# Tuning a minibinder against a methyltransferase type 11 domain

The target, a methyltransferase type 11 domain-containing protein from the Terrabacteria group: MIHSPLLPYTEESFDAVFLFAVLTCIPHDEDQHVLIDELIRVLKPGGILYISDLELQGDERNRDRYDLFQQKYGVYGVFETGDGAVCRHHPMEWLGSLVSSCELLATEKVEVVTMNGNHSQAVQLLARKSLTEDR

The starting binder, 73 residues long: MRKGIEELLDILSKFAKSVKVDPYEHYSSNGKKRKAVILLVRLEENGIEEAIEILRKYANIIEELIEELEEEN

Here is the predicted structure of the unmutated complex.
């Protein structure tokens, strides 16, 4: 089931769209595509889409929860937190595929330290919507 | 809205034509509200590079959201 609404904006309205921790809240591939396609729609030609979100982590705690919840959700990287939230961490290849209609300008990894002292990798991804013409 | 996001919005509003904030709300199975943000921005011509520089300054915003999402009760 799609959980994100269609955006109430006309096409080609914005120069830039920034997503902070949005994809980690959307466990299903198709729902992520629906959102990203809508964001690309509302961007002007040559506009940018900036995504700051989580990639798959390599530590035992994360691998254990990816393994545990893969049976329930069918996607490696989707898991439940102790308070029942559903989160998703992404392979870089998947994030790239979501914006495949755009020119990928940059990726950057940022190390974050949680309150528990764990080191996590976040990804900053910058994509540009295709230029349609010179006008 | 948290201090980091509020500071970013204050800076963006000084050079962007407009900033629309769409708080992406998603609820966990126990009803806890998920905090995520979509910013939709109109810029002056050539403002994209400046916006990117500002975003790099505030890269730790995701860290704050990660801590809230991964905390155990």
């Amino acid at each position: 089931m799609i959980h994100s609404p269609l955006l109430p904006y006309t096409e080609e309205s914005f120069d830039a769209v920034f997503l902070f921790a949005v994809l980690t809240c959307i466990p299903h591939d198709e729902d992520q595509h629906v959102l990203i396609d809508e964001l690309i729609r509302v961007l002007k030609p040559g506009g940018i889409l900036y995504i700051s979100d989580l990639e798959l982590q390599g530590d035992e705690r994360n691998r254990d929860r990816y393994d545990l919840f893969q049976q329930k959700y069918g996607v490696y990287g989707v898991f439940e937190t102790g308070d029942g939230a559903v989160c998703r961490h992404h392979p870089m290849e998947w994030l790239g595929s979501l914006v495949s209609s755009c020119e990928l300008l940059a990726t950057e990894k940022v190390e974050v330290v949680t309150m528990n002292g764990n080191h996590s990798q976040a990804v900053q991804l910058l994509a540009r919507k295709s230029l349609t013409e010179d006008r | 809205m948290r201090k980091g996001i509020e500071e970013l919005l204050d800076i963006l509003s000084k050079f962007a034509k407009s900033v629309k904030v769409d708080p992406y709300e998603h609820y966990s199975s126990n009803g806890k509200k998920r905090k995520a943000v979509i910013l939709l921005v109109r810029l002056e011509e050539n403002g994209i590079e400046e916006a990117i520089e500002i975003l790099r300054k505030y890269a730790n915003i995701i860290e704050e959201l990660i801590e809230e999402l991964e905390e155990e009760n």

The site centers on the target strand running from D15 to F20. The binder's second strand pairs with it, backbone to backbone, while its two helices cover F18 and F20. The long second helix continues across target Y50, L54 and V112, and the binder's strands reach toward F14 at one end and C25 and A85 at the other.

All structures and binding effects here are computed, and none has been measured. Each mutant is built on, and compared with, the baseline, the best design up to that point. Names such as F20 denote target residues unless marked as the binder's; numbered positions are always the binder's.

## Mutant 1

The substitutions are L to I at position 12, R to E at 34, L to R at 43 and L to F at 55. The two helical leucines rest on target F18, the loop leucine meets D15, and the arginine contacts C25, A85 and V86.

Predicted binding is far lower. No reliable complex emerges, so the loss cannot be traced to a particular contact.

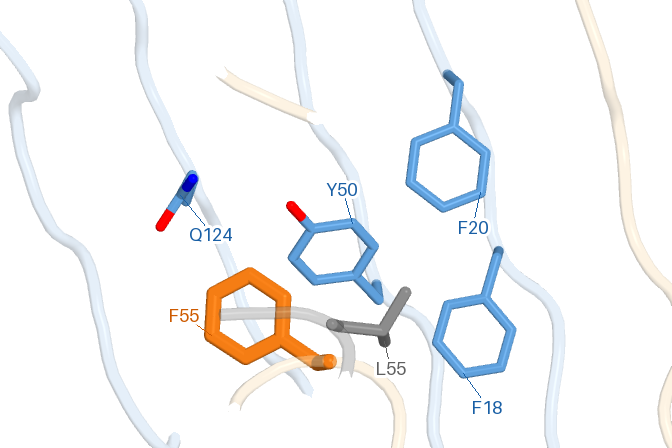
L to F at position 55 near target F18, F20 and Y50, with the old side chain gray, the new one orange and target residues blue. The close-ups each come from a single predicted structure, whose polar contacts are dashed; the text follows the consensus of the predictions, so the two can differ.

## Mutant 2

Here we have R to M at position 34, I to Y at 38, E to F at 67 and E to K at 70. The arginine hydrogen-bonds to the V86 backbone and the isoleucine lies against L19. The first glutamate bonds to the M115 backbone, the second to R65 and H89.

These yield a looser binder in the model. The tyrosine adds contacts with target L7 and L39, but all those polar links disappear, which probably outweighs the extra packing.

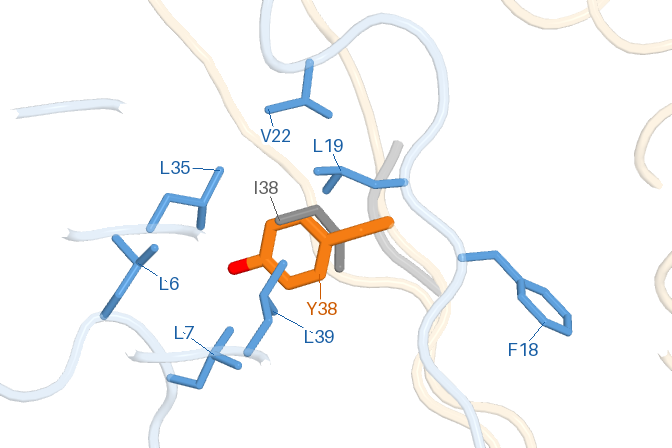
I to Y at position 38, among target L7, L19 and L39.

## Mutant 3

This one combines D to E at position 22, L to V at 40, R to L at 42 and E to F at 63. The aspartate grazes L7 and Y9, the leucine sits among Y9, F14 and V17, the arginine contacts S13 and F14, and the glutamate lies on V112 and V113.

It is predicted to underperform the baseline. The binder's placement is too uncertain to read contacts from, leaving the cause open.

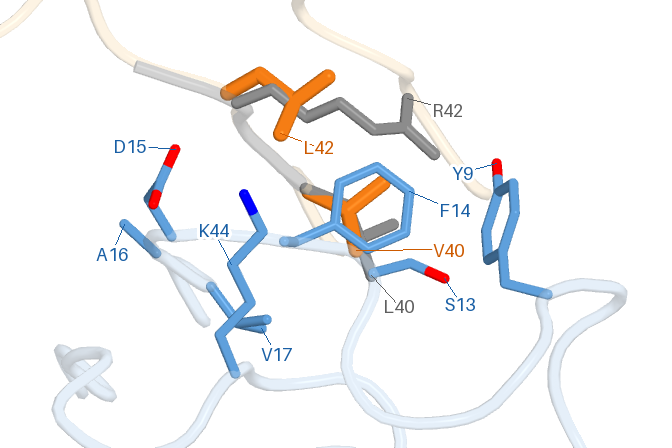
L to V at position 40 and R to L at 42, beside target Y9, S13, F14 and V17.

## Mutant 4

We change R to E at position 34 and R to Q at 56. The first arginine contacts C25, A85 and V86; the second forms a salt bridge with E108.

The computed verdict is a loss. The glutamate finds no stable partner, the glutamine only brushes E108, and binder K32 loses its bridge to D83. Removing positive charge near acidic target residues is a plausible cause.

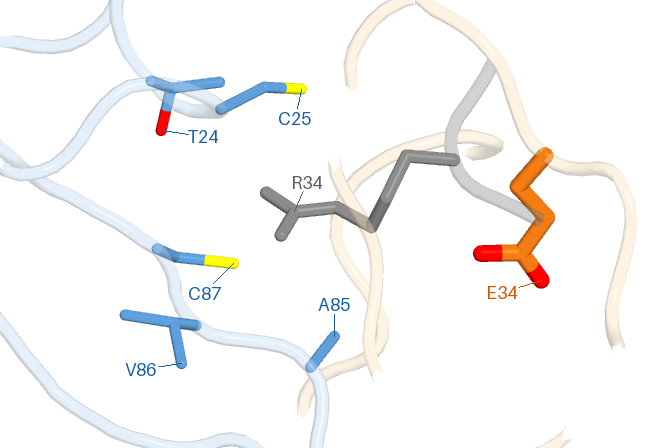
R to E at position 34, near target C25, A85 and V86.

## Mutant 5

The substitutions are L to A at position 39 and I to L at 62. The leucine, on the pairing strand, covers F18 and F20; the isoleucine touches A21 and A122.

With these in place, the binder is expected to fall behind the baseline. Alanine keeps the backbone pairing but cannot reach F20, while the new leucine trades A21 for S52. Thinner cover over F20 may be the cost.

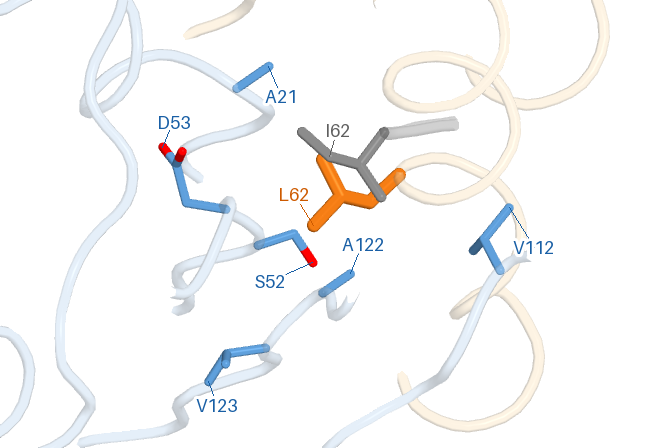
I to L at position 62, near target A21, S52 and A122.

## Mutant 6

Next come K to P at position 20, K to L at 32, L to I at 55 and R to K at 56. Position 20 lies against Y9 and F14, 32 and 56 bridge to D83 and E108, and 55 touches F18, F20 and Y50.

Modelled binding is lower. The binder shifts, both salt bridges go, and of the four new residues only the isoleucine holds a contact, with F18. Proline, lacking a backbone NH, may also disturb the first strand.

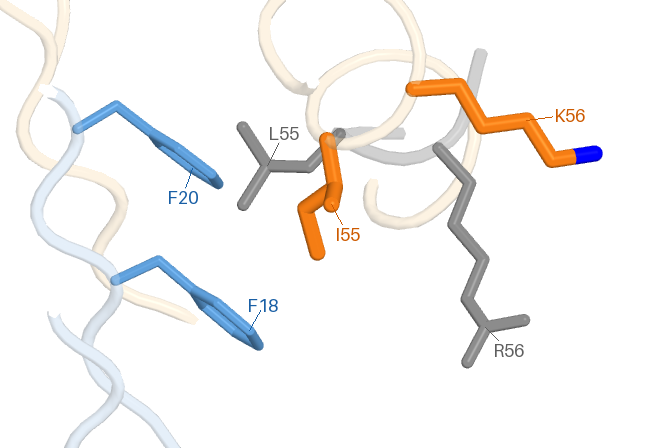
L to I at position 55 and R to K at 56, with target F18 and F20 and the old binder superposed on the new pose.

## Mutant 7

This pair is S to T at position 28 and A to Y at 59. The serine rests on A85, and the alanine scarcely reaches V110 and Q124.

The pair yields a tighter predicted binder and becomes the baseline. Threonine keeps A85, tyrosine settles on V110, and binder E71 and E72 pick up hydrogen bonds to T114 and G82. The ring probably fills space that alanine left empty, though neither substitution is tested alone.

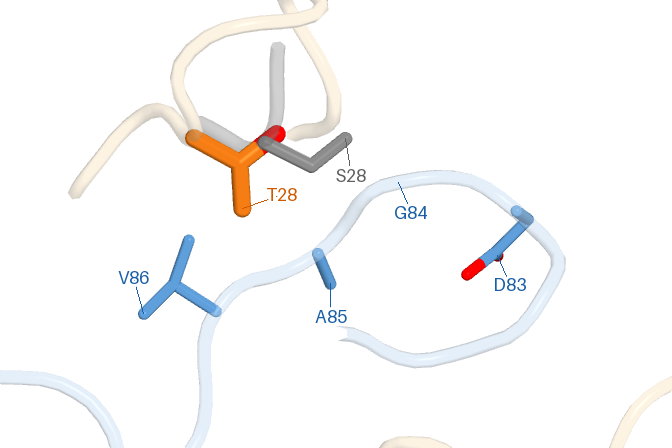
S to T at position 28, beside target D83, G84, A85 and V86.

## Mutant 8

We change L to D at position 8 and K to M at 20. The leucine, in the first helix, lies on F20, and the lysine on F14.

This mutant is predicted to bind far less well. Methionine keeps F14, but aspartate loses its hold on the target, and contacts with M115, C25 and R65 lapse along the second helix. A short, charged side chain is likely a poor neighbor for the F20 ring.

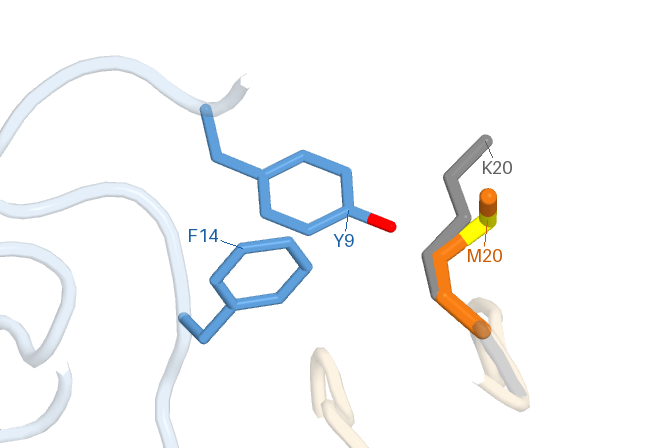
K to M at position 20, near target Y9 and F14.

## Mutant 9

The substitutions are L to W at position 55 and I to E at 62. The leucine touches F18, F20 and Y50, the isoleucine A21 and A122.

The prediction is a loss. The pose moves, and tryptophan lies on Y50, A106, E108 and L126, away from both phenylalanines, while glutamate makes no lasting contact. Position 55 may need leucine's particular shape, although every replacement so far has come with other changes.

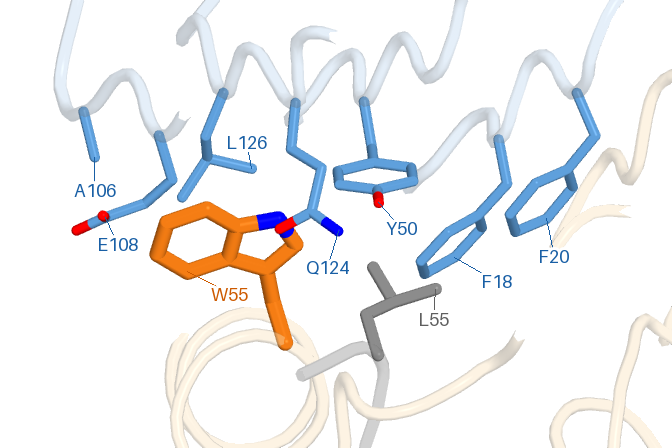
L to W at position 55, among target F18, F20, Y50, E108 and L126.

## Mutant 10

This set is L to Y at position 40, E to A at 63, I to L at 66 and E to G at 70. Position 40 contacts Y9, F14 and V17, 63 touches V112, 66 touches L54, and 70 bonds to R65 and H89.

So changed, the binder is predicted to outperform the baseline, and all four substitutions are kept. Tyrosine retains the old partners and adds target L39 and V42. Positions 63 and 66 keep theirs, while glycine gives up both polar links. Fuller packing at position 40 is an attractive explanation, but an unproven one.

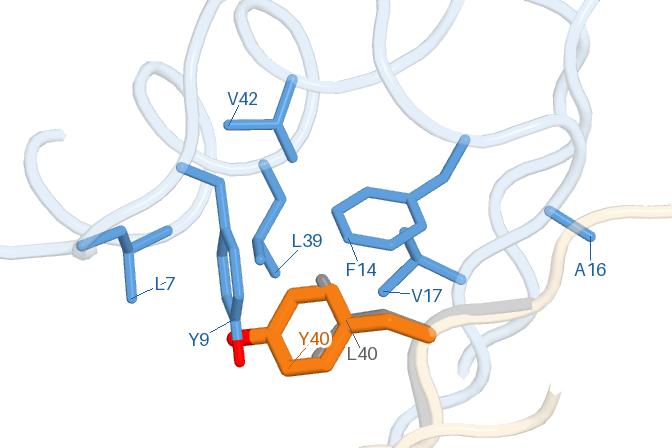
L to Y at position 40, among target Y9, F14, V17, L39 and V42.

## Mutant 11

Here we have Y to E at position 24, R to K at 34, R to S at 42 and I to H at 52. The tyrosine covers V22 and I26, and the isoleucine I48 and L126. The arginines bond to the backbones of V86 and S13, respectively.

Computed binding is much lower. Lysine reproduces the contacts at 34, so suspicion falls elsewhere: glutamate leaves its hydrophobic patch, serine hardly reaches S13 and F14, and histidine loses target I48.

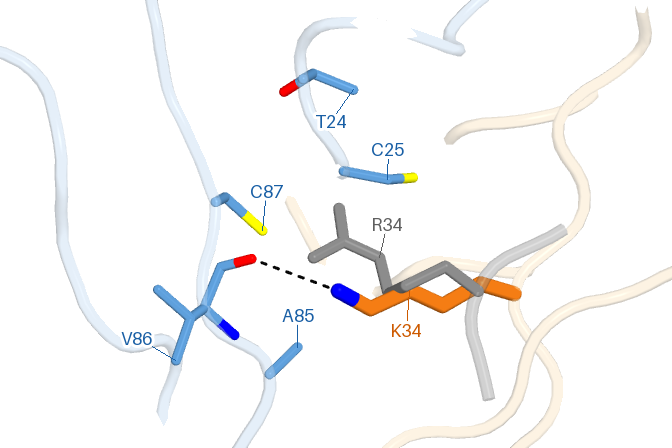
R to K at position 34, near target C25, A85 and V86.

## Mutant 12

We change L to I at position 39 and E to D at 72. The leucine pairs with and rests on F18; the glutamate skims R61 and R65.

The result is a binder predicted to be about equivalent, and the baseline stays. Isoleucine adds F20, and aspartate gains contacts with R65, T81 and G82 but sits close to the acidic D83. Gains and repulsion may cancel.

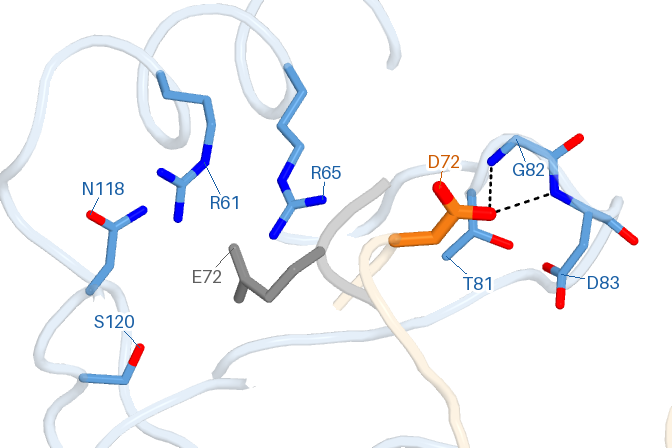
E to D at position 72, near target R65, T81, G82 and D83.

## Mutant 13

The substitutions are I to M at position 38 and E to F at 67. The isoleucine touches L19 and V22, and the glutamate hydrogen-bonds to the M115 backbone.

This mutant trails the baseline in predicted binding. Methionine loses V22, and phenylalanine lies on M115 without the hydrogen bond, as in mutant 2. Either loss could be responsible.

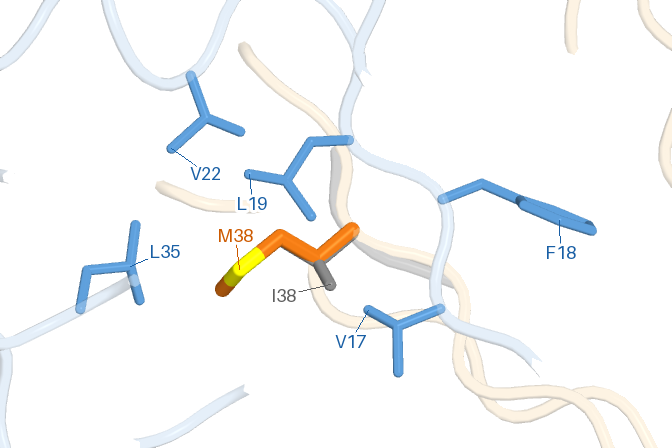
I to M at position 38, near target L19, V22 and L35.

## Mutant 14

This pair is L to F at position 39 and G to E at 70, the latter restoring the starting residue. The leucine rests on F18, and the glycine only grazes D83.

The computed verdict is a large gain, and this becomes the baseline. In a shifted pose, phenylalanine keeps the backbone pairing and packs against F20, while binder L12 and F15 gain contacts with F20 and F18. Glutamate now hydrogen-bonds to T24 and H89 and lies against L54 and C87. A fuller aromatic cluster and an anchored helix end probably both help, but their shares cannot be separated.

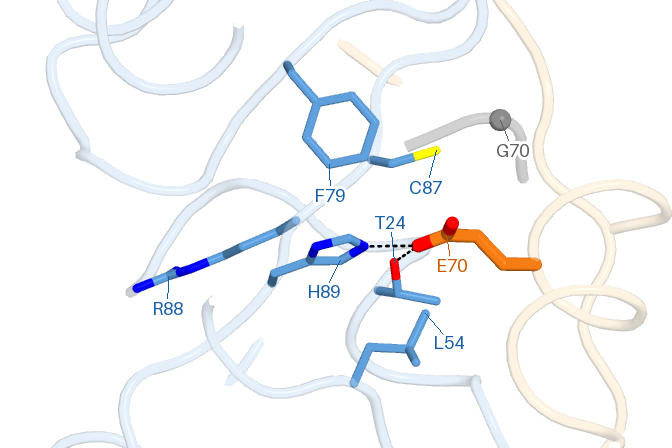
G to E at position 70, near target T24, L54, C87 and H89, with the old binder superposed on the new pose.

## Mutant 15

We change L to A at position 8 and H to I at 26. The leucine lies on F20, the histidine on I26 and D31.

With these in place, predicted binding falls far below the baseline. Isoleucine touches target C25 and I26, but alanine makes no steady contact, the pose shifts, and binder L12 and F15 lose F20 and F18. The first helix seems to rely on its leucine to stay seated.

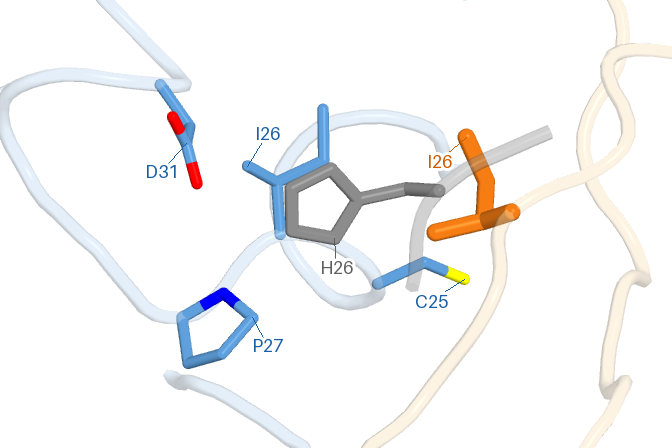
H to I at position 26, near target C25, I26 and D31.

## Mutant 16

The substitutions are L to K at position 8 and I to L at 48. The old residues contact target F20 and I48, respectively.

Modelled binding is far lower. Both contacts survive, yet the binder moves, and binder L12 loses F20 while binder D22 loses its bond to Y9. Together with the aspartate and alanine, this suggests that position 8 needs a bulky, uncharged side chain, and that merely reaching F20 is insufficient.

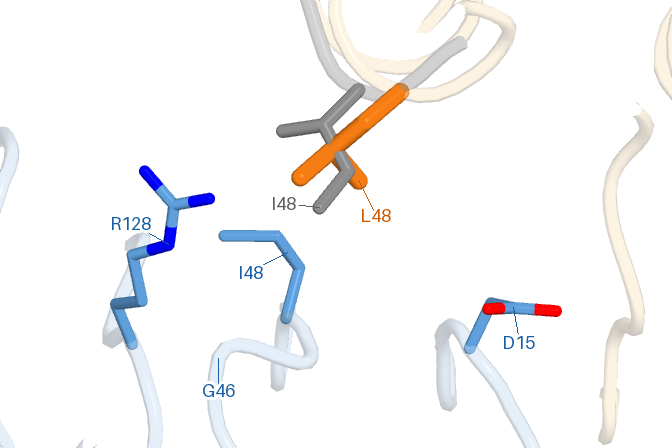
I to L at position 48, near target D15, G46, I48 and R128.

## Mutant 17

This set is Y to F at position 24, R to H at 34, V to M at 41 and E to V at 70. The tyrosine touches L7, I26 and L35, and the valine A16 and F18. The arginine bonds to V86, the glutamate to T24 and H89.

These yield a much looser predicted binder. The pose shifts, phenylalanine trades L7 and L35 for H3 and V22, and methionine loses its packing on A16. Histidine keeps only C25, and the new valine only L54. The missing hydrogen bonds at 34 and 70 likely contribute.

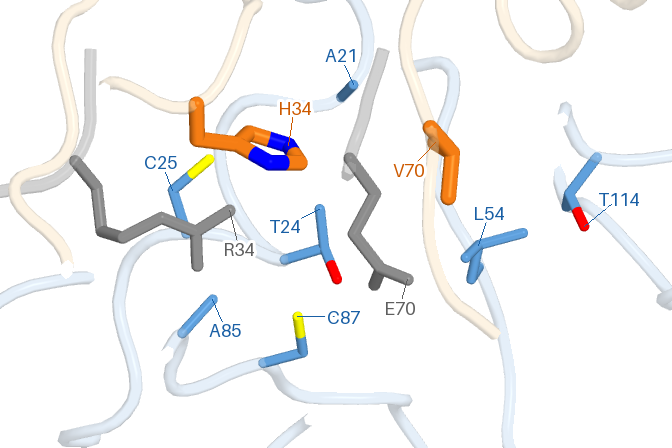
E to V at position 70 and R to H at 34, near target T24, C25, L54 and A85.

## Mutant 18

We change I to V at position 48 and L to F at 69. The isoleucine meets target I48, and the leucine A21.

This mutant is expected to underperform the baseline. Phenylalanine adds F20, but valine only skims target I48, and binder L12 slips off F20. The shorter side chain may underfill its spot, or the new ring may crowd the cluster.

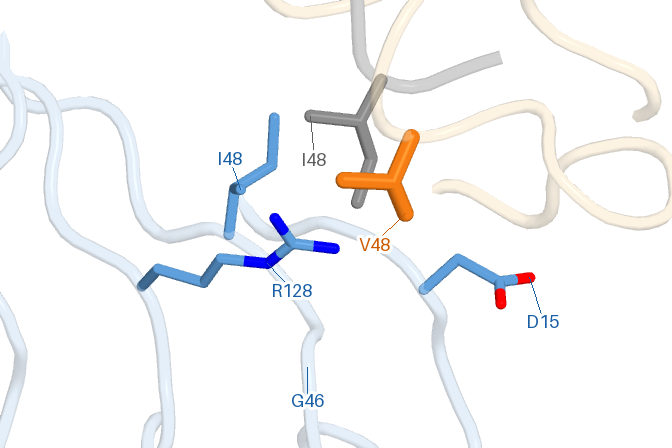
I to V at position 48, near target D15, G46, I48 and R128.

## The best design and what the target wants

Mutant 14 is the best design overall, with a confidently modelled interface and far better predicted binding than the start. It carries threonine at position 28, phenylalanine at 39, tyrosine at 40 and 59, alanine at 63 and leucine at 66.

Its sequence: MRKGIEELLDILSKFAKSVKVDPYEHYTSNGKKRKAVIFYVRLEENGIEEAIEILRKYYNIIAELLEELEEEN

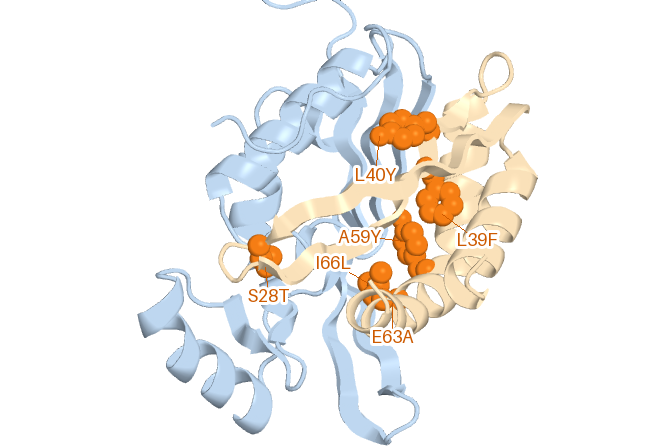
The whole final complex, with the target pale blue, the binder pale orange and side chains that differ from the start as orange spheres.

The predictions favor a strand that pairs with target D15, A16 and F18 through positions 39 and 41, and hydrophobic cover for F18 and F20: leucines at 8, 12 and 55, and phenylalanines at 15 and 39. Tyrosine suits position 40, among F14, V17 and V42, and position 59, over Y50. Isoleucines at 38, 48 and 62 and tyrosine at 24 are worth keeping.

Around that core, they favor side chains that can hydrogen-bond: arginine at 34 and 42 for the V86 and S13 backbones, and glutamate at 67 and 70 for S120, T24 and H89. Since substitutions always come in groups, these preferences are inferences.

The designs predicted to do worse suggest avoiding small or charged residues at position 8, charge on the hydrophobic contacts at 24 and 62, shorter side chains at 39 and 48, and changes of shape at 55. Added bulk appears to pay only when the packing on F18 and F20 and the polar anchors around it hold up.